# Reshaping a nanobody against an AlpA family regulator

The target was an AlpA family transcriptional regulator from Gammaproteobacteria. Its binding site comprised helical residues, including a cluster of aromatic side chains, and neighboring loops near the chain's end.

Target sequence: MTHAVAVTHSNGFSCPGNWSTVQQLCRLYQVSRTTWWRWSKAPGFPAPVRFGRAVRWDAAAVEAFLTQREV

The binder was a nanobody, numbered here sequentially along its chain, with binding loops CDR1, CDR2 and CDR3.

Starting sequence: QVQLQESGGGLVQPGGSLRLSCAASGSIDSILGIGWYRQPPGKQREWVATIIGGARIRYADSVKGRFAISRDNAKNTVYLQMNDLKPEDTAVYYCNARTIYGDSWGQGTQVTVSS

Computed backbone of the complex, before any changes:
């Protein structure tokens, strides 16, 4: 079920497709939802954002954090 | 809570290979990812490679195709296979674990690439 609507700007690349569900991220990093929840409490872990009732993470920010390249 | 011990550094000729090991102990289940970092002489520490969660692996552009990170879960050990070594790879190599309690660092292992 799709919870988000992609927005395309005139340059064609500004897209909320970088926003990921917990299910997508757990699949990507091969961790359980329980483990994801524990990770999300780590100091500096990117906070999720709400789109209505949907909860999403910035996948790029998560990866930057996990590789110690966060800004 | 997490202790890291690096090993496998040494002196090697250009074009040679080394394998570094990072053995982790303590609160292993608190680890989000383990990475390798290096500090060349007189320079700032720089990221090399990271293995995250179950098996997601990322590399710095400068080492792609030459270095390979892997993990042996039974031994709680992460490896960095370094091939086609160049003098600019000379550095102290550090292992880092990002944990739910913060980061843990090893003491470092020296890699010197010289003819």
């Amino acid at each position: 079920m799709t919870h988000a609507v992609a927005v395309t700007h005139s340059n064609g690349f500004s897209c909320p497709g970088n926003w990921s569900t917990v299910q997508q991220l757990c699949r990507l990093y091969q961790v359980s939802r329980t483990t994801w929840w524990r990770w999300s409490k780590a100091p500096g872990f990117p906070a999720p954002v709400r789109f209505g009732r949907a909860v999403r993470w910035d996948a790029a920010a998560v990866e930057a954090f996990l590789t110690q390249r966060e800004v | 809570q997490v202790q890291l011990q690096e090993s496998g550094g040494g002196l090697v000729q250009p074009g040679g290979s080394l394998r570094l090991s990072c053995a982790a102990s303590g609160s292993i289940d608190s680890i989000l990812g383990i990475g390798w970092y290096r500090q060349p002489p007189g320079k700032q520490r720089e990221w090399v490679a990271t293995i995250i969660g179950g098996a997601r692996i990322r590399y710095a552009d400068s080492v792609k195709g030459r270095f390979a990170i892997s993990r042996d879960n039974a031994k709680n050990t992460v490896y960095l296979q370094m091939n086609d070594l160049k003098p600019e790879d000379t550095a102290v190599y550090y292992c880092n674990a990002r944990t739910i309690y913060g980061d843990s660092w090893g003491q470092g292992t020296q890699v010197t690439v010289s003819s």

All structures and outcomes here were computed, and no affinity was measured. Each mutant was built from and compared with the reference, the best design so far, and its replacements were carried forward only if it ranked higher. Replacements always refer to the nanobody.

## T99Y+I100S

In CDR3, Thr99 grazed target Ala42, and Ile100 packed against target Arg38. On this prediction, T99Y+I100S would make binding much weaker. No reliable pose emerged. Crowding by tyrosine or lost packing with serine could have been responsible.

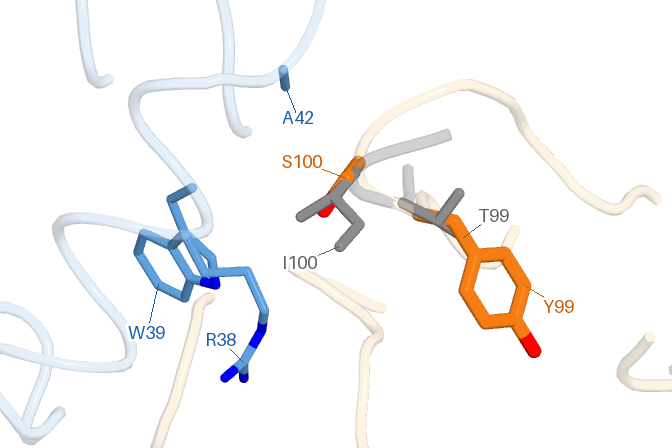
T99Y+I100S near target Arg38, Trp39 and Ala42, with old side chains gray, new ones orange and target residues blue. In every panel, a dashed line is a polar contact in that particular model; a bond that most other predictions lack is treated as absent in the text.

## L32G+R58L

Leu32 in CDR1 lay against target Trp39, Phe45 and Leu66, while Arg58 in CDR2 formed a salt bridge with target Glu63. In the model, L32G+R58L appeared to impair binding severely. The complex could not be modelled confidently, plausibly because a hydrophobic anchor and a charge pair were removed together.

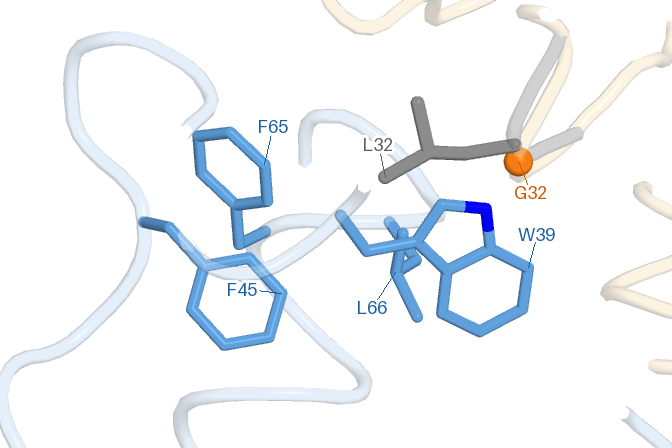
L32G beside target Trp39, Phe45, Phe65 and Leu66.

## I52Y+G54S+I100R

In CDR2, Ile52 packed on target Tyr29, Trp39 and Leu66, and Gly54 shared a backbone hydrogen bond with that tyrosine. Ile100 touched target Arg38. I52Y+G54S+I100R was expected to weaken the complex greatly. Its pose was uncertain. Tyrosine may have been too bulky, and Arg100 may have repelled target Arg38.

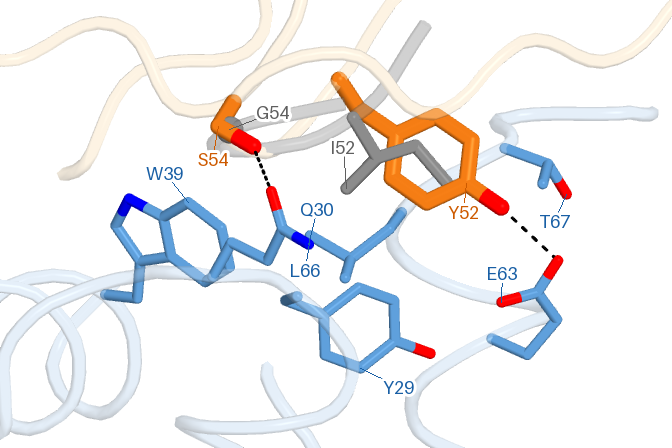
I52Y and G54S near target Tyr29, Gln30, Trp39 and Leu66.

## A55V+R58K

Ala55 in CDR2 brushed target Tyr29 and Gln30, and Arg58 contacted target Glu63 and Thr67. For A55V+R58K, we would expect binding on par with the reference's. Val55 packed against both its neighbors, while Lys58 lost Thr67 but kept the salt bridge. Positive charge may have been the main requirement at 58.

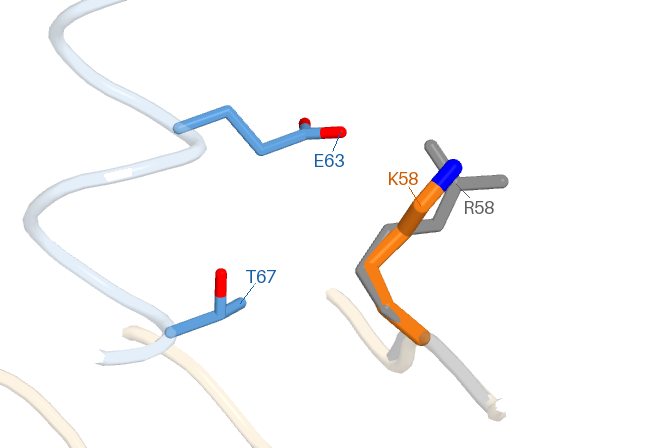
R58K beside target Glu63 and Thr67.

## L32N+I52Y+G54R

Leu32 and Ile52 both rested on target Trp39 and Leu66, and Gly54 bonded to the backbone of target Tyr29. The predicted binding outcome for L32N+I52Y+G54R was a heavy loss. No dependable pose was found. Polar asparagine probably suited the greasy patch poorly, though either enlargement in CDR2 could also have interfered.

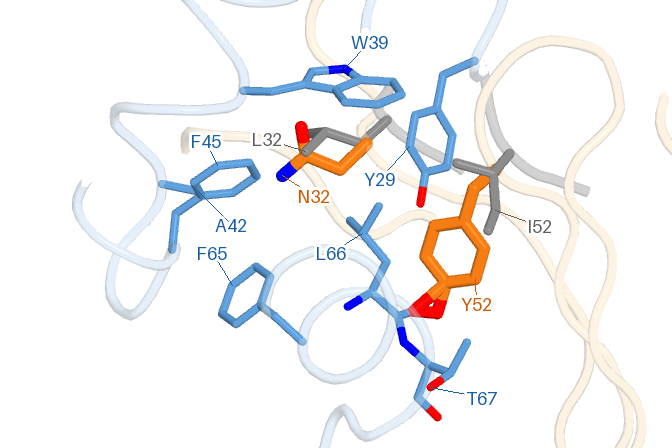
L32N and I52Y among target Tyr29, Trp39, Phe45 and Leu66.

## L32M+D103I

Leu32 occupied the target's aromatic patch, and Asp103 in CDR3 hydrogen-bonded to target Gln68. Introducing L32M+D103I was predicted to raise binding, and this mutant became the reference.

Met32 kept leucine's partners and also reached target Phe65, while Ile103 packed on Gln68. Framework Tyr37 gained a hydrogen bond to the backbone of target Gln68, although Asp29 in CDR1 lost its bond to target Arg38. Flexible methionine may have fitted the patch more fully, but its contribution was not isolated.

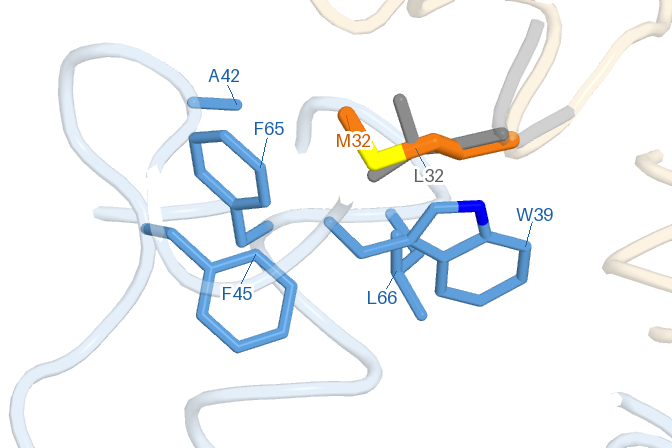
L32M against target Trp39, Phe45, Phe65 and Leu66.

## D29G+T50E+G54A

Asp29 now only skimmed target Arg38. In CDR2, Thr50 packed on target Thr67, and Gly54 bonded to target Tyr29. On this prediction, D29G+T50E+G54A would make binding weaker.

Gly29 made a backbone hydrogen bond to Arg38, Glu50 paired with target Arg69, and Ala54 touched target Gln30. However, Met32 left target Phe45, and Tyr37 traded its bonds to the target backbone at Thr67 and Gln68 for one at Glu70. The new contacts apparently did not repay this rearrangement.

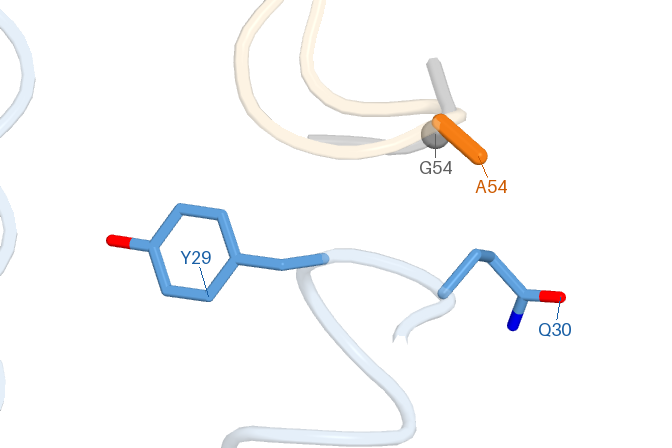
G54A beside target Tyr29 and Gln30.

## T50N+G54R+R56I

Thr50 touched target Thr67, and Gly54 bonded to target Tyr29. Their CDR2 neighbor Arg56 lay along target Leu28 and Tyr29 and paired with Glu63. Computationally, T50N+G54R+R56I appeared to impair binding sharply.

Ile56 preserved the packing but lost the salt bridge, Asn50 scarcely reached Thr67, and Arg54 leaned on target Gln30. Met32 and Tyr37 changed partners as in the preceding mutant, so the missing charge pair may have deepened the loss.

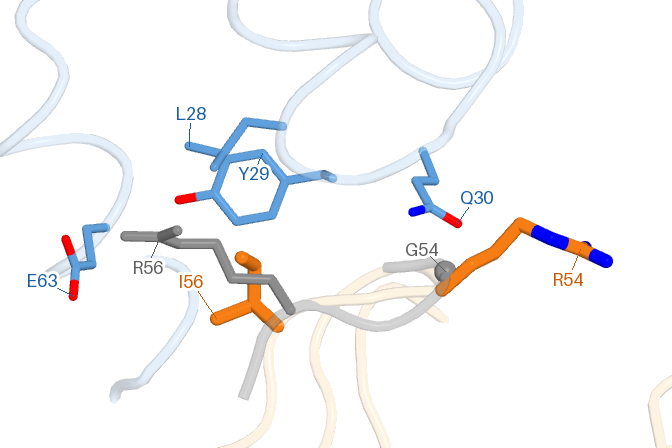
G54R and R56I near target Leu28, Tyr29, Gln30 and Glu63.

## R58Y+R98W

Arg58 paired with target Glu63. Arg98 in CDR3 packed on target Phe65 and Gln68, hydrogen-bonded to the Phe65 backbone and formed a salt bridge with Glu70. R58Y+R98W was expected to weaken the complex.

Tyr58 hydrogen-bonded to Glu63 and touched target Thr67, whereas Trp98 retained only Gln68. Tyr37 also lost its bonds to the target backbone. Aromatic rings seemed poor substitutes for positive charges facing glutamates.

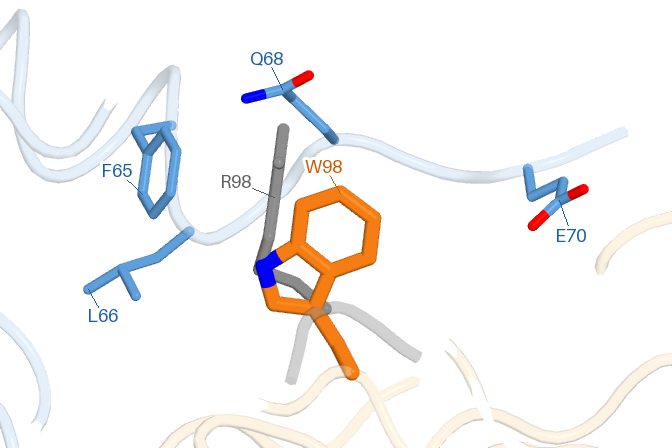
R98W near target Phe65, Gln68 and Glu70.

## G33A+A55G+I103D

Gly33 in CDR1 grazed target Leu66, Ala55 brushed target Tyr29 and Gln30, and Ile103 packed on target Gln68. For G33A+A55G+I103D, we would expect stronger binding than the reference's. It became the new reference, retaining Met32 and restoring the original Asp103.

All three new residues made only marginal contact. Met32 gained target Ala42 and Arg58 regained target Thr67, but Tyr37 and Ile52 lost some interactions. These contacts did not clearly explain the gain. Alanine may have steadied CDR1, or glycine eased the CDR2 turn.

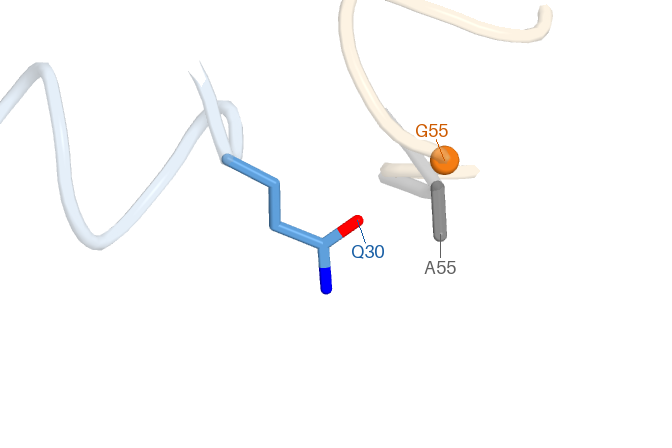
A55G beside target Gln30.

## A33P+G55V+R56G

Ala33 lay at the edge of target Leu66, Gly55 skirted target Tyr29 and Gln30, and Arg56 paired with target Glu63. The predicted binding outcome for A33P+G55V+R56G was a large loss, with no trustworthy pose. Val55 had been tolerated earlier, so loop distortion by proline or removal of the arginine seemed likelier causes.

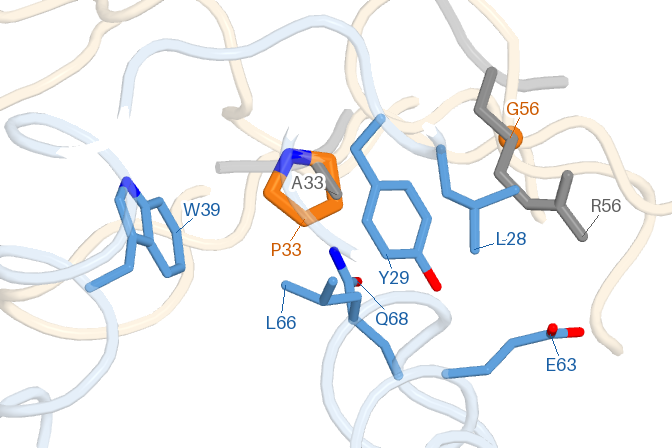
A33P and R56G near target Leu28, Tyr29, Glu63 and Leu66.

## A33I+R98M

Ala33 just reached target Leu66, while Arg98 engaged target Phe65, Gln68 and Glu70. Introducing A33I+R98M was predicted to lower binding substantially. The model gave no convincing pose. Methionine could not reproduce arginine's polar bonds, and branched isoleucine may have crowded position 33.

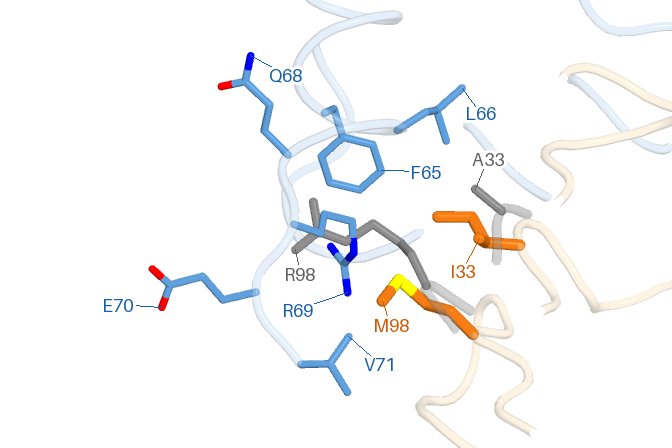
A33I and R98M near target Phe65, Leu66, Gln68 and Glu70.

## M32F+G54N+G55A

Met32 spanned target Trp39, Ala42, Phe45, Phe65 and Leu66, while Gly54 and Gly55 adjoined target Tyr29. On this prediction, M32F+G54N+G55A would make binding weaker.

Phe32 lost Ala42 and Phe45, and framework Tyr37 and Trp47 lost their contacts with target Thr67. Asn54 and Ala55 both packed on target Gln30, with Asn54 also bonding to its backbone. The rigid ring may have fitted less well than methionine.

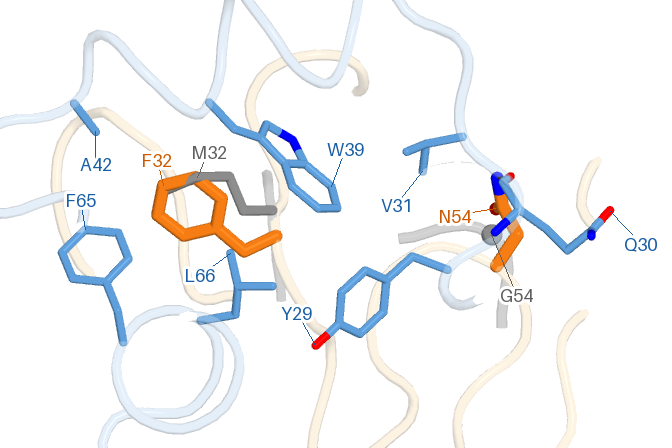
M32F and G54N near target Tyr29, Gln30, Trp39, Phe65 and Leu66.

## M32L+A33L+G54P

Met32 filled the target's aromatic patch, Ala33 bordered target Leu66, and Gly54 bonded to target Tyr29. In the model, M32L+A33L+G54P appeared to impair binding greatly, and no pose was reliable. Leu32 had been accommodated originally, which pointed toward bulk at 33 or proline at 54, where the backbone could no longer donate a hydrogen bond.

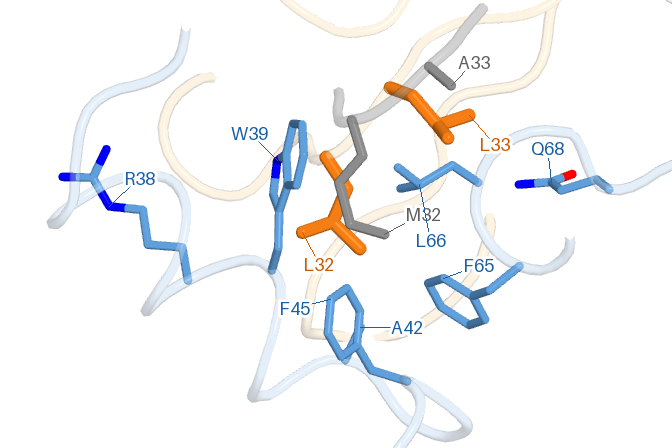
M32L and A33L near target Trp39, Phe45, Phe65 and Leu66.

## I31L+I52Y+R98F

Ile31 in CDR1 grazed target Trp39, Ile52 packed on target Tyr29, Trp39 and Leu66, and Arg98 paired with target Glu70. I31L+I52Y+R98F was expected to weaken the complex severely. Like the other Tyr52 mutants, it lacked a credible pose. Crowding was plausible, though Phe98 also removed a charge.

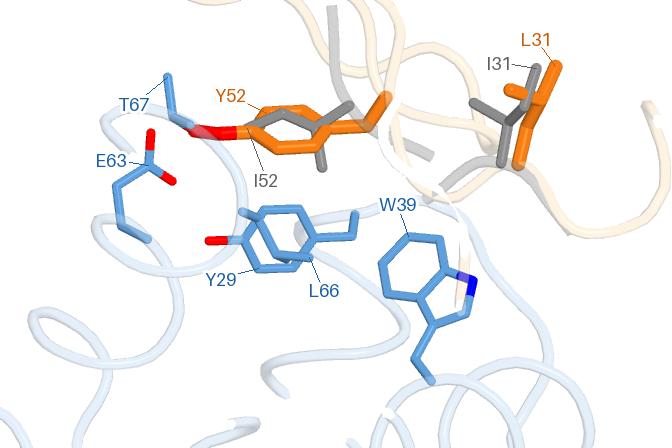
I31L and I52Y near target Tyr29, Trp39 and Leu66.

## M32L+G54H

Met32 covered the patch around target Trp39, and Gly54 held the backbone of target Tyr29. For M32L+G54H, we would expect binding far weaker than the reference's.

Leu32 lost target Ala42 and Phe65, and His54 packed on target Gln30 but gave up the backbone bond. Asp29 recovered its bond to target Arg38. Poorer filling of the patch and a disturbed CDR2 turn may both have contributed.

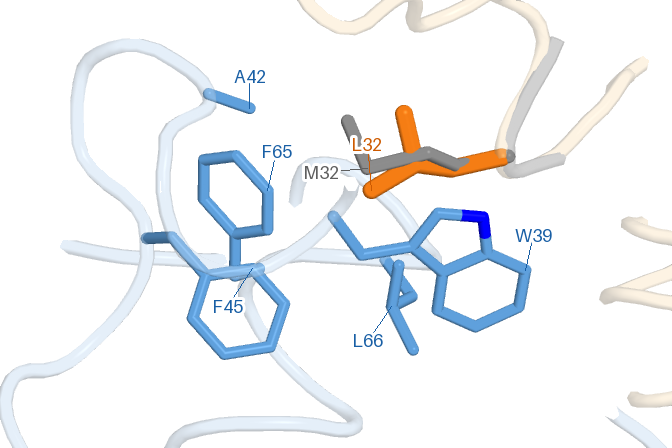
M32L against target Trp39, Ala42, Phe45, Phe65 and Leu66.

## I31T+G54S+I100V

Ile31 brushed target Trp39, Gly54 bonded to target Tyr29, and Ile100 now packed on target Arg38, Trp39 and Ala42. The predicted binding outcome for I31T+G54S+I100V was a loss.

Thr31 remained peripheral, and the shorter Val100 lost Ala42. Ser54 kept its backbone bond and added one to target Gln30. That bond apparently could not offset reduced packing or the loss of glycine's flexibility.

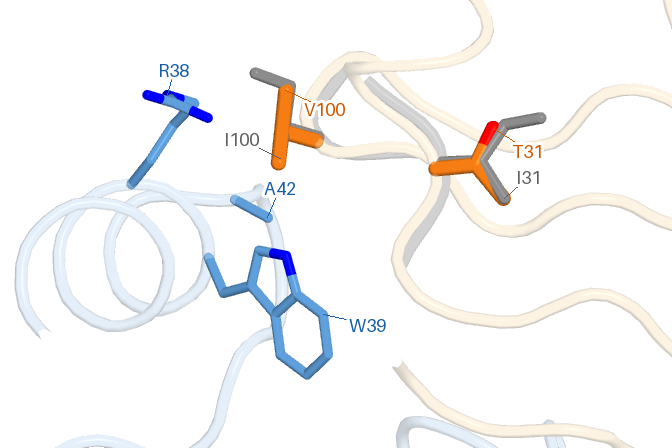
I31T and I100V near target Arg38, Trp39 and Ala42.

## N96P+D103E

In CDR3, Asn96 hydrogen-bonded to target Gln68, which Asp103 only skimmed. Introducing N96P+D103E was predicted to leave binding about the same, so the reference stood.

Both new residues packed on Gln68, and Tyr37 regained its bond to that residue's backbone. However, Asn96's hydrogen bond vanished, and Glu103 approached the like charge of target Glu70. These effects may have cancelled.

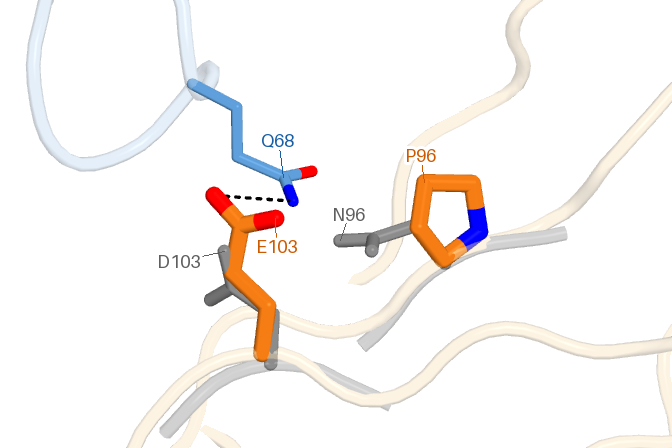
N96P and D103E around target Gln68.

## The final design and what the target favored

The best design carried L32M+G33A+A55G. It ranked far above the start in predicted binding, with a confidently modelled interface.

Final sequence: QVQLQESGGGLVQPGGSLRLSCAASGSIDSIMAIGWYRQPPGKQREWVATIIGGGRIRYADSVKGRFAISRDNAKNTVYLQMNDLKPEDTAVYYCNARTIYGDSWGQGTQVTVSS

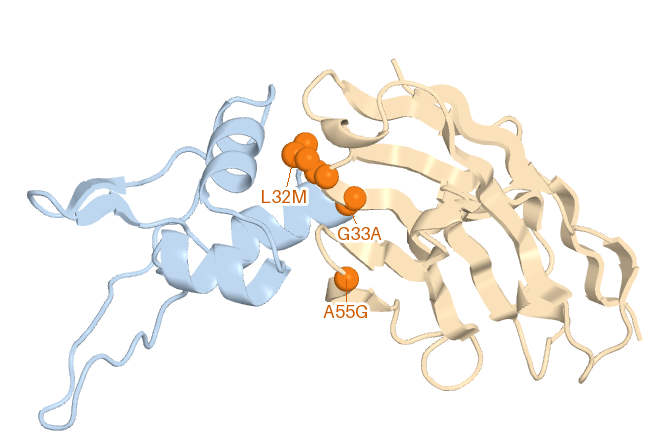
The final complex, with the target pale blue, the nanobody pale orange and side chains differing from the start as orange spheres.

Because replacements came in groups, lessons about single positions remained inferences. The predictions favored aliphatic side chains on the target's hydrophobic patch: flexible methionine at nanobody position 32 and isoleucine at 52 and 100, all meeting target Trp39. Around them, they favored positive charge, with Arg56 and either arginine or lysine at 58 facing target Glu63, and Arg98 facing target Glu70. Framework Tyr37 and Trp47, together with Thr50, held the target's Thr67 to Arg69 stretch.

Small residues suited the loops, with alanine at 33 and glycine at 54 and 55. Every mutant that replaced Gly54 ranked lower, even when it added contacts, whereas positions 55, 96 and 103 tolerated some variation. The predictions argued against bulk or proline at 33, aromatic rings at 32 or 52, glycine or asparagine at 32, and neutral replacements for the arginines facing the target's glutamates.